Changes to an antibody Fv against a plant peptidylprolyl isomerase

The target is a peptidylprolyl isomerase from flowering plants (Mesangiospermae), possibly a single domain of it: MGISPLMVMWLVAIHYYGRLAAKQGWRFDSTYDHKDETGEPIPFSFILGSGKVISGIESAVRSMKVGGLRRVIIPPSQGYQNTSQEPLPPNYFDRQRLFTTIFNPTRLANGEGATLGTVIFDIELVSLRHL

The starting Fv, with each chain numbered sequentially: VH: EVKLHQSGAELVNPGASVKISCKAPGYDKDPDFIEWVKQRPGHGLEWIGEIFTGDSGTNYNEKFKDKATFTADTSSNTAYMQLSSLTSDDSAVYYCAKGFFNYWGQGTTVTVSS VL: DIELTQSPSSMYASLGERVTITCKASQDIKNYLNWFQQKPGKSPKTLIYHANKLADGVPSRFSGSGSGQDYSLIISSLEFEDMGIYYCLQTDKYPLTFGGGTKLELK

Folding the sequences together gives this model.
Amino acid sequence: MGISPLMVMWLVAIHYYGRLAAKQGWRFDSTYDHKDETGEPIPFSFILGSGKVISGIESAVRSMKVGGLRRVIIPPSQGYQNTSQEPLPPNYFDRQRLFTTIFNPTRLANGEGATLGTVIFDIELVSLRHL
Amino acid sequence: EVKLHQSGAELVNPGASVKISCKAPGYDKDPDFIEWVKQRPGHGLEWIGEIFTGDSGTNYNEKFKDKATFTADTSSNTAYMQLSSLTSDDSAVYYCAKGFFNYWGQGTTVTVSS
Amino acid sequence: DIELTQSPSSMYASLGERVTITCKASQDIKNYLNWFQQKPGKSPKTLIYHANKLADGVPSRFSGSGSGQDYSLIISSLEFEDMGIYYCLQTDKYPLTFGGGTKLELK
């Protein structure tokens, strides 16, 4: 059977802590630090399968239940392929340090690619909503 | 000391476009974010946006997204900013910067004739 | 957008004087604040990053302080070469925004 004529779309909301395996586990972003005006953390929302989110997070979410918490070690092939893939750190310094670290051509040429591009996400699945 | 080299001053007619270059020295070949900044007398400094030279990914200040277009040539480690539909409000000195604003170009003066 | 308000907009000071320039943000920017110096006809130069960390090669008479919304640049003993315009920049949230500048002139 080929492509389904009806594609189910899921709106996913997660909380996460994102860290590099490089830089001794430096935390580059966390949704728990993104607060609304009432001081409540804002979860990160995306459409599953949209291609906007790094594939390692999409794979992890597909195997989780709402309320679940999971640590995912994401290899470079499933991590950030470019600077437009989400989730992006909201502040300038964290975004700059993240991408200048994972896209370092000198260390990639030296065979350090697996270490540089590996990201670690602790993911809490907050909600799933059928669209 | 890392120095960014920008293209020379431009005198242009209203409605025209201009393209400013920003080149990092040959020994600094790692991809990085290039920031673009506008300076007009009486208006201080304004952040226009940034481009990552590794993948040409861009992030624009909303105020400038219909005015400025960033491109990059990864092989020459050069970033470009094109300003379109120029008006007198676009007359300014434009800077590029990198390395968390630690390294700046010398500035490019754009003068739009009245 | 986060608005940065610098005070004063301009000032005169004497050699050897302690100078304080302030930058107030419209919201908490978590010490993501840089200070720059711009001398006439020159590009800006970073003095302070992350509110209070001195950039390489910057004289120790410069320091930064503050937190939350309220930040200061301090020149402990003004020298002739310190004349110019000083800017703050917040890097907590996009778009990046600069303060309006403070022009420092010799009395």

All complexes described here are models, so the binding outcomes drawn from them are predictions rather than measurements.

Trial 1. The changes are light-chain T91P and D92A, both in CDR-L3. Light-chain T91 rests against target Y92 and shares a backbone-to-backbone hydrogen bond with it, while light-chain D92 only grazes target P90, N91 and Y92. The variant is predicted to bind worse than the starting design, which remains the incumbent. It has no reliable modeled pose. Proline lacks an amide hydrogen and restricts the backbone, so it may disturb the pairing with target Y92, but this trial cannot separate the two changes.

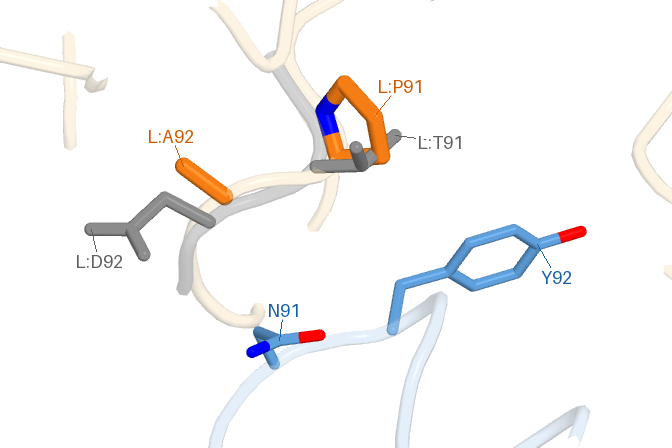
Light-chain T91P and D92A beside target N91 and Y92, with old side chains in gray, new ones in orange and target residues in blue. Dashes in these pictures mark polar contacts in a single prediction; the text counts only contacts that most of the models share.

Trial 2. Light-chain Y32D replaces a CDR-L1 tyrosine that lies against target N91 and F93. Predicted binding is about the same, and the incumbent stays. The aspartate forms a hydrogen bond to target N91, and light-chain T91 picks up contact with target F93. These gains plausibly offset the loss of the ring.

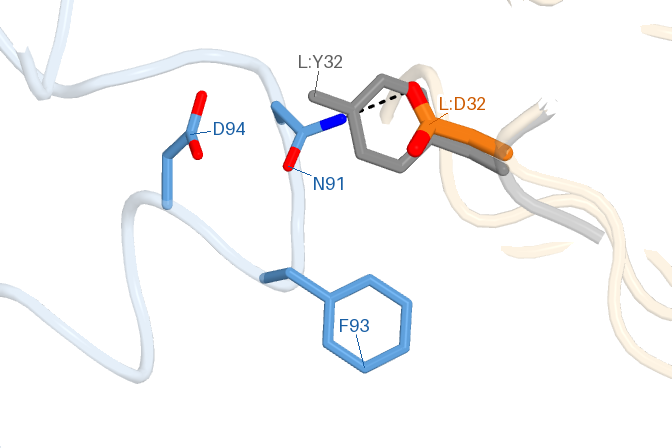
Light-chain Y32D with target N91, F93 and D94.

Trial 3. Heavy-chain F100G removes a CDR-H3 ring that sits against Y92, F93 and Q96 on a target helix. This design is predicted to bind better and becomes the incumbent. The glycine hardly reaches target Y92 and Q96, but contacts shift around it. Heavy-chain D32 now hydrogen-bonds to target Q96, which loses its bond to heavy-chain E35, and also meets target T100. Light-chain Y32 gains a hydrogen bond to target D94. The phenylalanine may have been crowding the helix, keeping these polar groups from their partners.

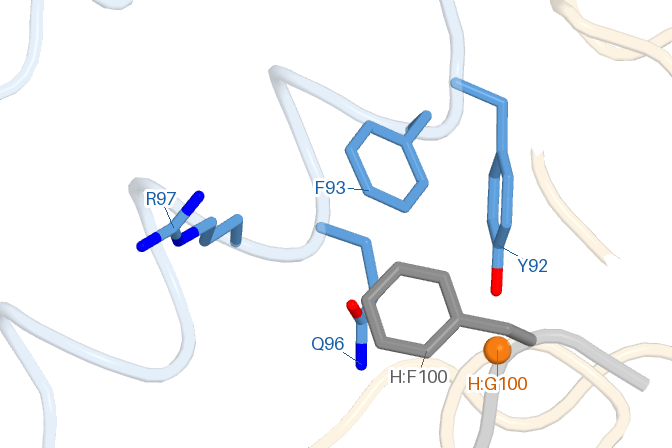
Heavy-chain F100G with target Y92, F93, Q96 and R97.

Trial 4. Light-chain Y94F takes the hydroxyl off a CDR-L3 tyrosine that leans on target Y92 and R95. The change is expected to reduce affinity and is dropped. The phenylalanine touches the same residues, so the contacts do not explain the result. A polar ring tip may simply suit the surroundings of a charged arginine better.

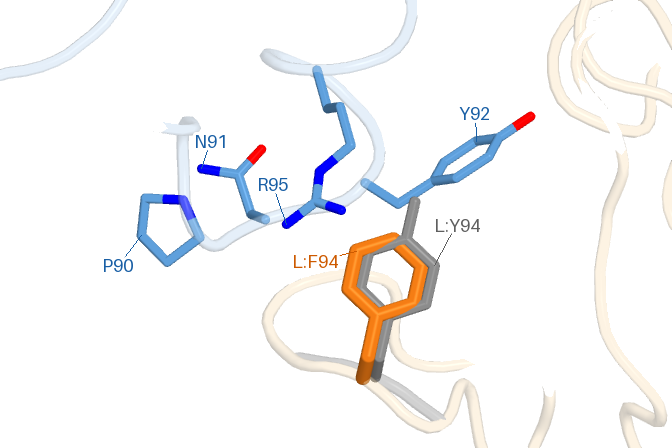
Light-chain Y94F with target P90, N91, Y92 and R95.

Trial 5. Light-chain L96R puts arginine in place of a CDR-L3 leucine that packs against target Y92. Predicted binding is much weaker, and the incumbent is kept. The variant cannot be placed on the target with any certainty. Leucine offers the tyrosine ring a compact nonpolar surface, whereas the longer arginine probably brings too much bulk and a charge that is costly to bury.

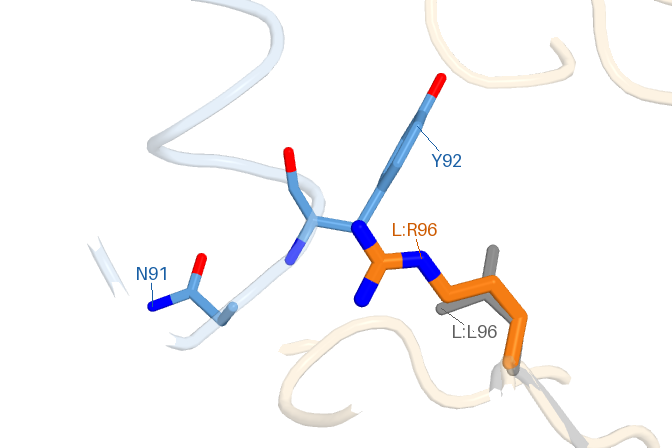
Light-chain L96R, overlaid on the incumbent's pose, with target N91 and Y92.

Trial 6. Heavy-chain F101E exchanges a CDR-H3 phenylalanine, also in contact with target Y92, for glutamate. The variant is predicted to bind far worse and is set aside. The glutamate keeps no consistent contact with the target. Together with trial 5, this suggests that target Y92 needs hydrophobic walls at these positions, and that a charge of either sign is a poor substitute.

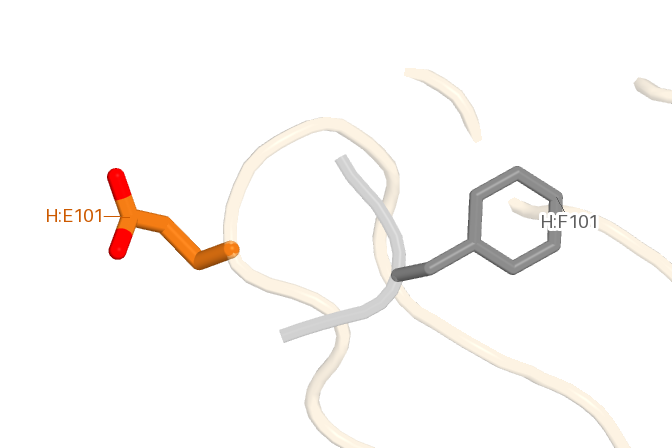
Heavy-chain F101E, with the incumbent overlaid on the variant's pose and no target residue near enough to draw.

Trial 7. Heavy-chain P31A and G100Y are made together. In CDR-H1, heavy-chain P31 lies against target F103 and P105, while heavy-chain G100 just brushes target Y92 and Q96. Predicted binding is weaker, so neither change is kept. The alanine retains only target P105, and the tyrosine covers target Y92, F93 and Q96 as the original phenylalanine did. Heavy-chain E35 recovers its hydrogen bond to target Q96, but the contacts gained in trial 3 by heavy-chain D32 and light-chain Y32 disappear. That reversal fits the idea that a ring at heavy-chain position 100 crowds the helix, although the alanine may share in the loss.

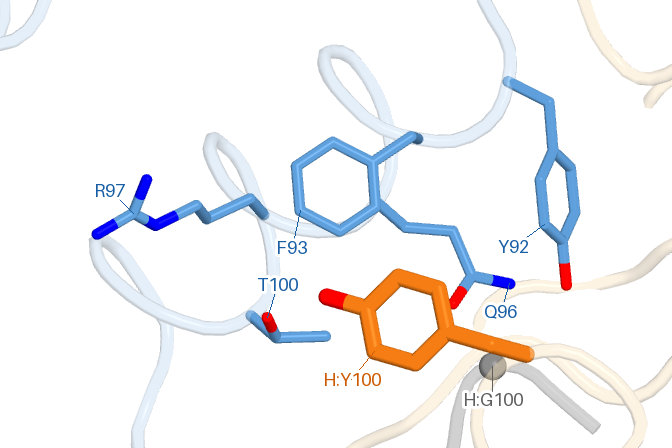
Heavy-chain G100Y with target Y92, F93, Q96, R97 and T100.

Trial 8. Light-chain D92L makes a hydrophobic residue of the CDR-L3 aspartate that skims target P90, N91 and Y92. The change is expected to leave affinity about where it is, and the incumbent stands. Leucine makes only glancing contact with target P90 and N91, apparently too little for its nonpolar surface to be useful.

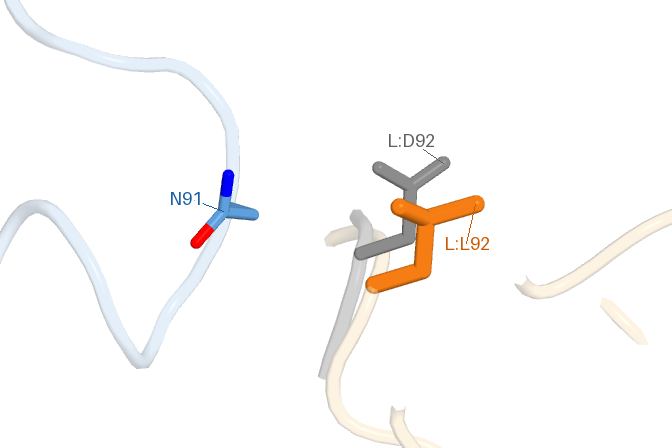
Light-chain D92L with target N91.

Trial 9. Light-chain D92R reverses the charge of the same aspartate, at the fringe of target P90, N91 and Y92. Predicted binding is essentially unchanged, and the aspartate stays. Arginine scarcely reaches target P90 and N91, and light-chain K30 loses a hydrogen bond to the backbone of target D33. With acidic, hydrophobic and basic side chains faring alike, this position seems to contribute little. That also makes the proline the likelier cause of the loss in trial 1.

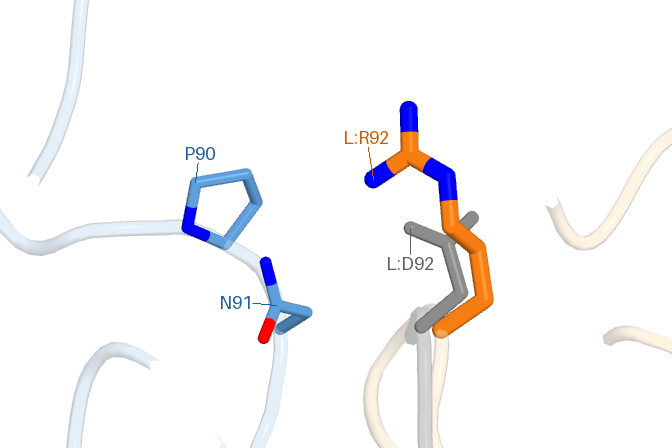
Light-chain D92R with target P90 and N91.

Trial 10. Heavy-chain F52A shortens a CDR-H2 phenylalanine that nestles among target T83, F99 and F103. The variant is predicted to bind much worse and is discarded. Modeling yields no dependable pose. The ring probably anchors CDR-H2 against the target's phenylalanines, and a methyl group cannot span the same space.

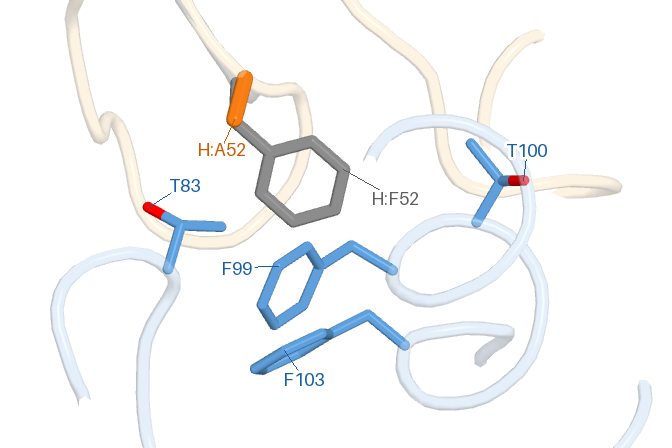
Heavy-chain F52A, overlaid on the incumbent's pose, with target T83, F99, T100 and F103.

Trial 11. Heavy-chain F33D substitutes aspartate for a CDR-H1 phenylalanine that presses on target Q96 and F99. This is expected to reduce affinity sharply, and the incumbent holds. Again the position of the Fv on the target is uncertain. The likely cost is twofold, since the helix loses an aromatic partner and a carboxylate is left facing the nonpolar ring of target F99.

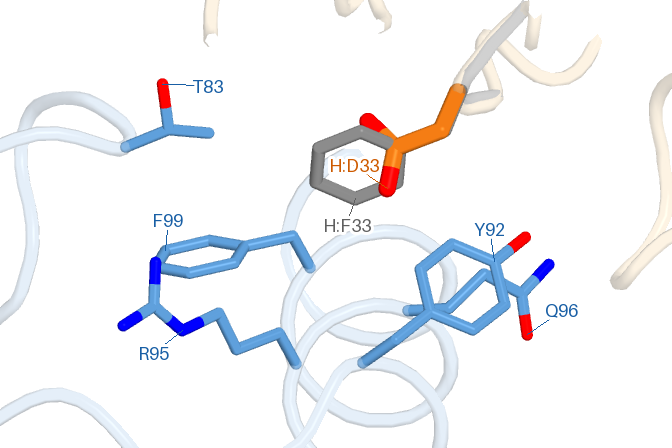
Heavy-chain F33D, overlaid on the incumbent's pose, with target T83, Y92, R95, Q96 and F99.

Trial 12. Light-chain Y32G strips away a side chain that, in the incumbent, hydrogen-bonds to target N91 and D94 and packs against target N91 and F93. The variant is predicted to bind worse and is not carried forward. Glycine makes no lasting contact, and heavy-chain D32 loses touch with target T100. Since aspartate was tolerated here in trial 2, the position seems to need a side chain that can engage target N91, though not necessarily a ring.

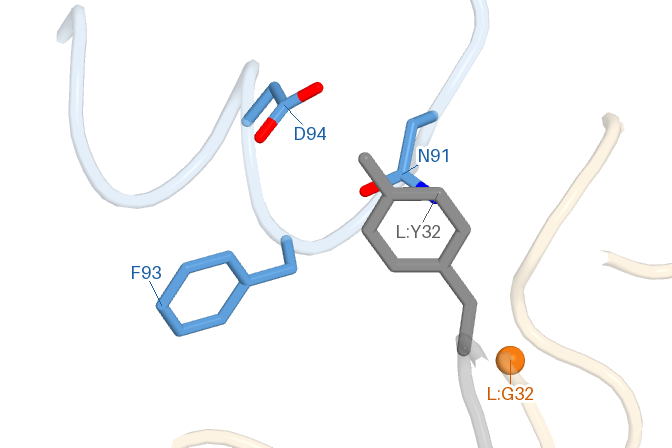
Light-chain Y32G with target N91, F93 and D94.

Trial 13. Heavy-chain P31A is combined with light-chain Y32D. The proline contacts target F103 and P105, and the tyrosine contacts target N91, F93 and D94. Predicted binding is stronger, and the design with both changes becomes the incumbent. The alanine keeps target P105, the aspartate hydrogen-bonds to target N91, and light-chain T91 gains target F93, while heavy-chain D32 lets go of target T100. The contacts offer no clear reason for the gain, and neither change can be credited alone. Light-chain Y32D was neutral before heavy-chain F100G was in place, and heavy-chain P31A was previously paired with G100Y, so the effect of each may depend on the rest of the design.

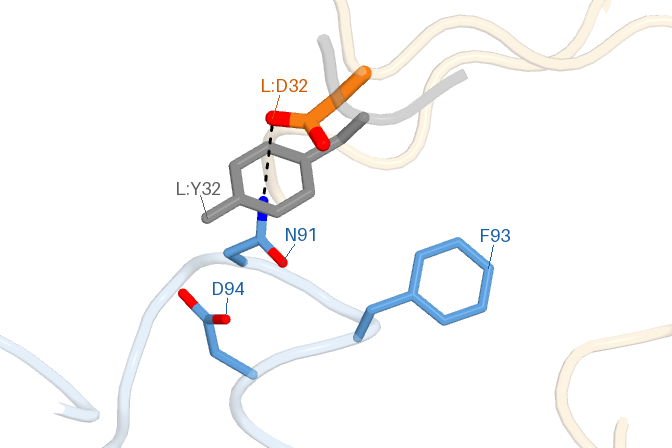
Light-chain Y32D with target N91, F93 and D94.

Trial 14. Heavy-chain G54F adds a ring at a CDR-H2 glycine that has no regular contact with the target. The change is expected to enhance affinity, and this variant takes over as the incumbent. The phenylalanine settles against target F103, P105 and L108. These residues form a nonpolar patch next to the one held by heavy-chain F52, so the gain probably comes from burying more hydrophobic surface.

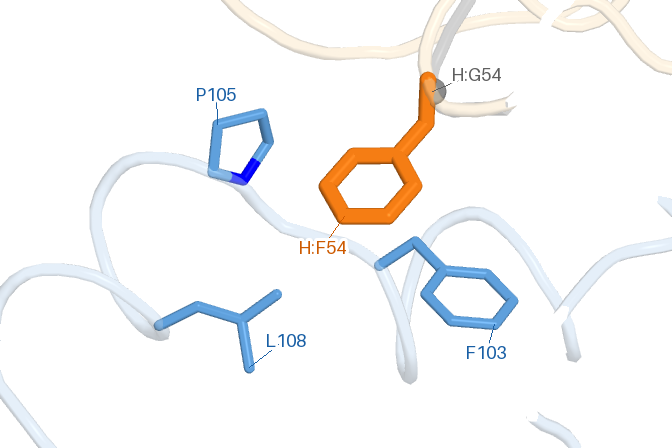
Heavy-chain G54F with target F103, P105 and L108.

Trial 15. Heavy-chain N59Q lengthens a CDR-H2 amide side chain that only just reaches target R95. The variant is predicted to bind about as well as the incumbent, which is retained. Glutamine touches the arginine just as lightly, so the extra methylene appears to create no useful interaction.

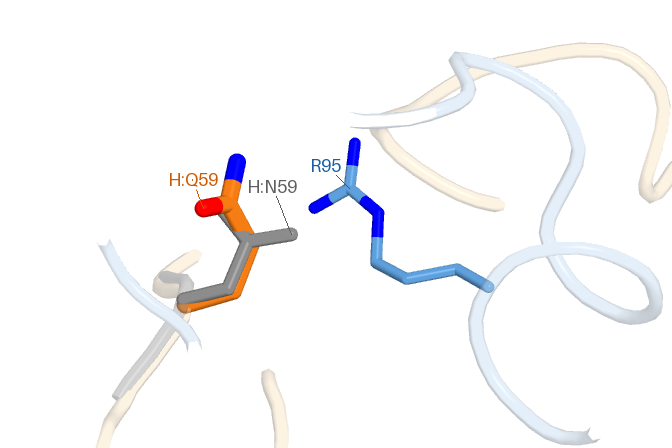
Heavy-chain N59Q with target R95.

Trial 16. Heavy-chain D30Y replaces a CDR-H1 aspartate that now only grazes target N104, P105 and T106. Predicted binding hardly moves, and the change is not adopted. The tyrosine brushes target P105 alone. Unlike the ring added in trial 14, it seems to find no surface to lie against.

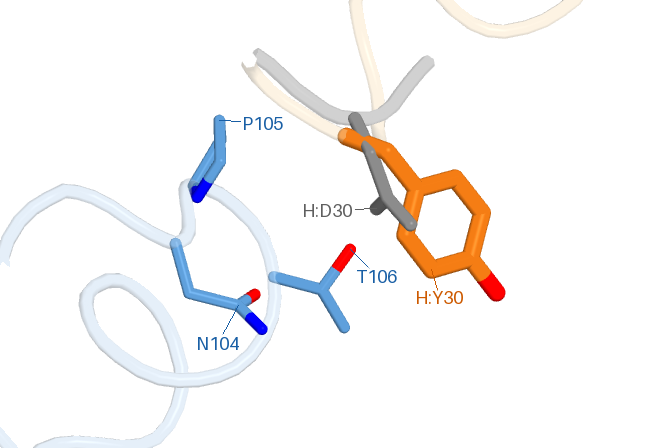
Heavy-chain D30Y with target N104, P105 and T106.

Trial 17. Heavy-chain K29F swaps phenylalanine for a CDR-H1 lysine in faint contact with target P105. The variant is predicted to bind worse, leaving the incumbent in place. The new ring makes no stable contact with the target. Heavy-chain D30 now packs against target P105, while heavy-chain F54 loses that contact. The cost may therefore be indirect, with a shift in CDR-H1 loosening the hold of CDR-H2 on the nonpolar patch.

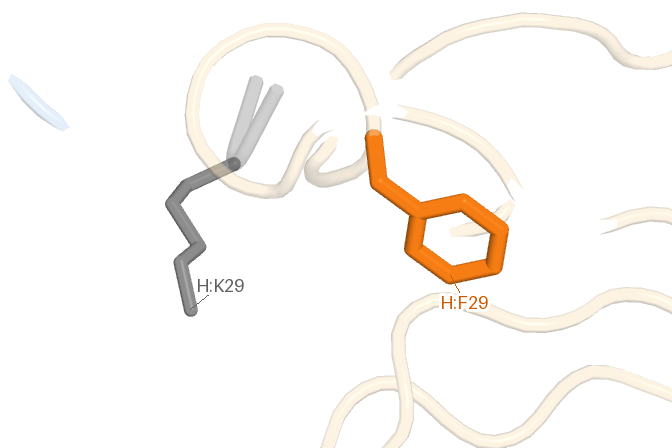
Heavy-chain K29F, with the incumbent overlaid on the variant's pose and no target residue near enough to draw.

The best design overall comes from trial 14 and carries heavy-chain P31A, G54F and F100G with light-chain Y32D. It is predicted to bind far better than the starting Fv, and its interface is modeled with confidence.

Its sequence is: VH: EVKLHQSGAELVNPGASVKISCKAPGYDKDADFIEWVKQRPGHGLEWIGEIFTFDSGTNYNEKFKDKATFTADTSSNTAYMQLSSLTSDDSAVYYCAKGGFNYWGQGTTVTVSS VL: DIELTQSPSSMYASLGERVTITCKASQDIKNDLNWFQQKPGKSPKTLIYHANKLADGVPSRFSGSGSGQDYSLIISSLEFEDMGIYYCLQTDKYPLTFGGGTKLELK

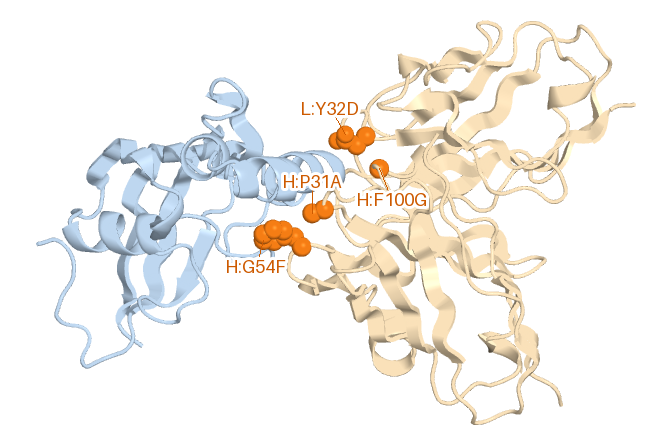
The whole final complex, with the target in pale blue, the Fv in pale orange and the side chains that differ from the start as orange spheres.

The predictions favor a binder that encloses target Y92. Heavy-chain F101 and light-chain L96 supply hydrophobic contact, light-chain Y94 does better as tyrosine than as phenylalanine, and heavy-chain E35 and the backbone of light-chain T91 provide hydrogen bonds. They also favor aromatic rings along the neighboring surface: heavy-chain F33 against target Q96 and F99, F52 against target T83, F99, T100 and F103, and F54 against target F103, P105 and L108.

At the edges, the models favor a hydrogen-bonding side chain at light-chain position 32 for target N91. Heavy-chain D55 hydrogen-bonds to target T83 and heavy-chain A31 contacts target P105, though neither is tested alone. Facing the target helix at Y92 and Q96, heavy-chain position 100 does better as glycine than as an aromatic residue. Light-chain position 92 and heavy-chain positions 30 and 59 appear indifferent to the single changes tried.

The predictions disfavor charge at heavy-chain positions 33 and 101 or light-chain position 96, loss of the heavy-chain F52 ring, glycine at light-chain position 32, phenylalanine at heavy-chain position 29, and probably proline at light-chain position 91. Added bulk is expected to help where it meets an uncovered nonpolar patch of the target without displacing existing contacts.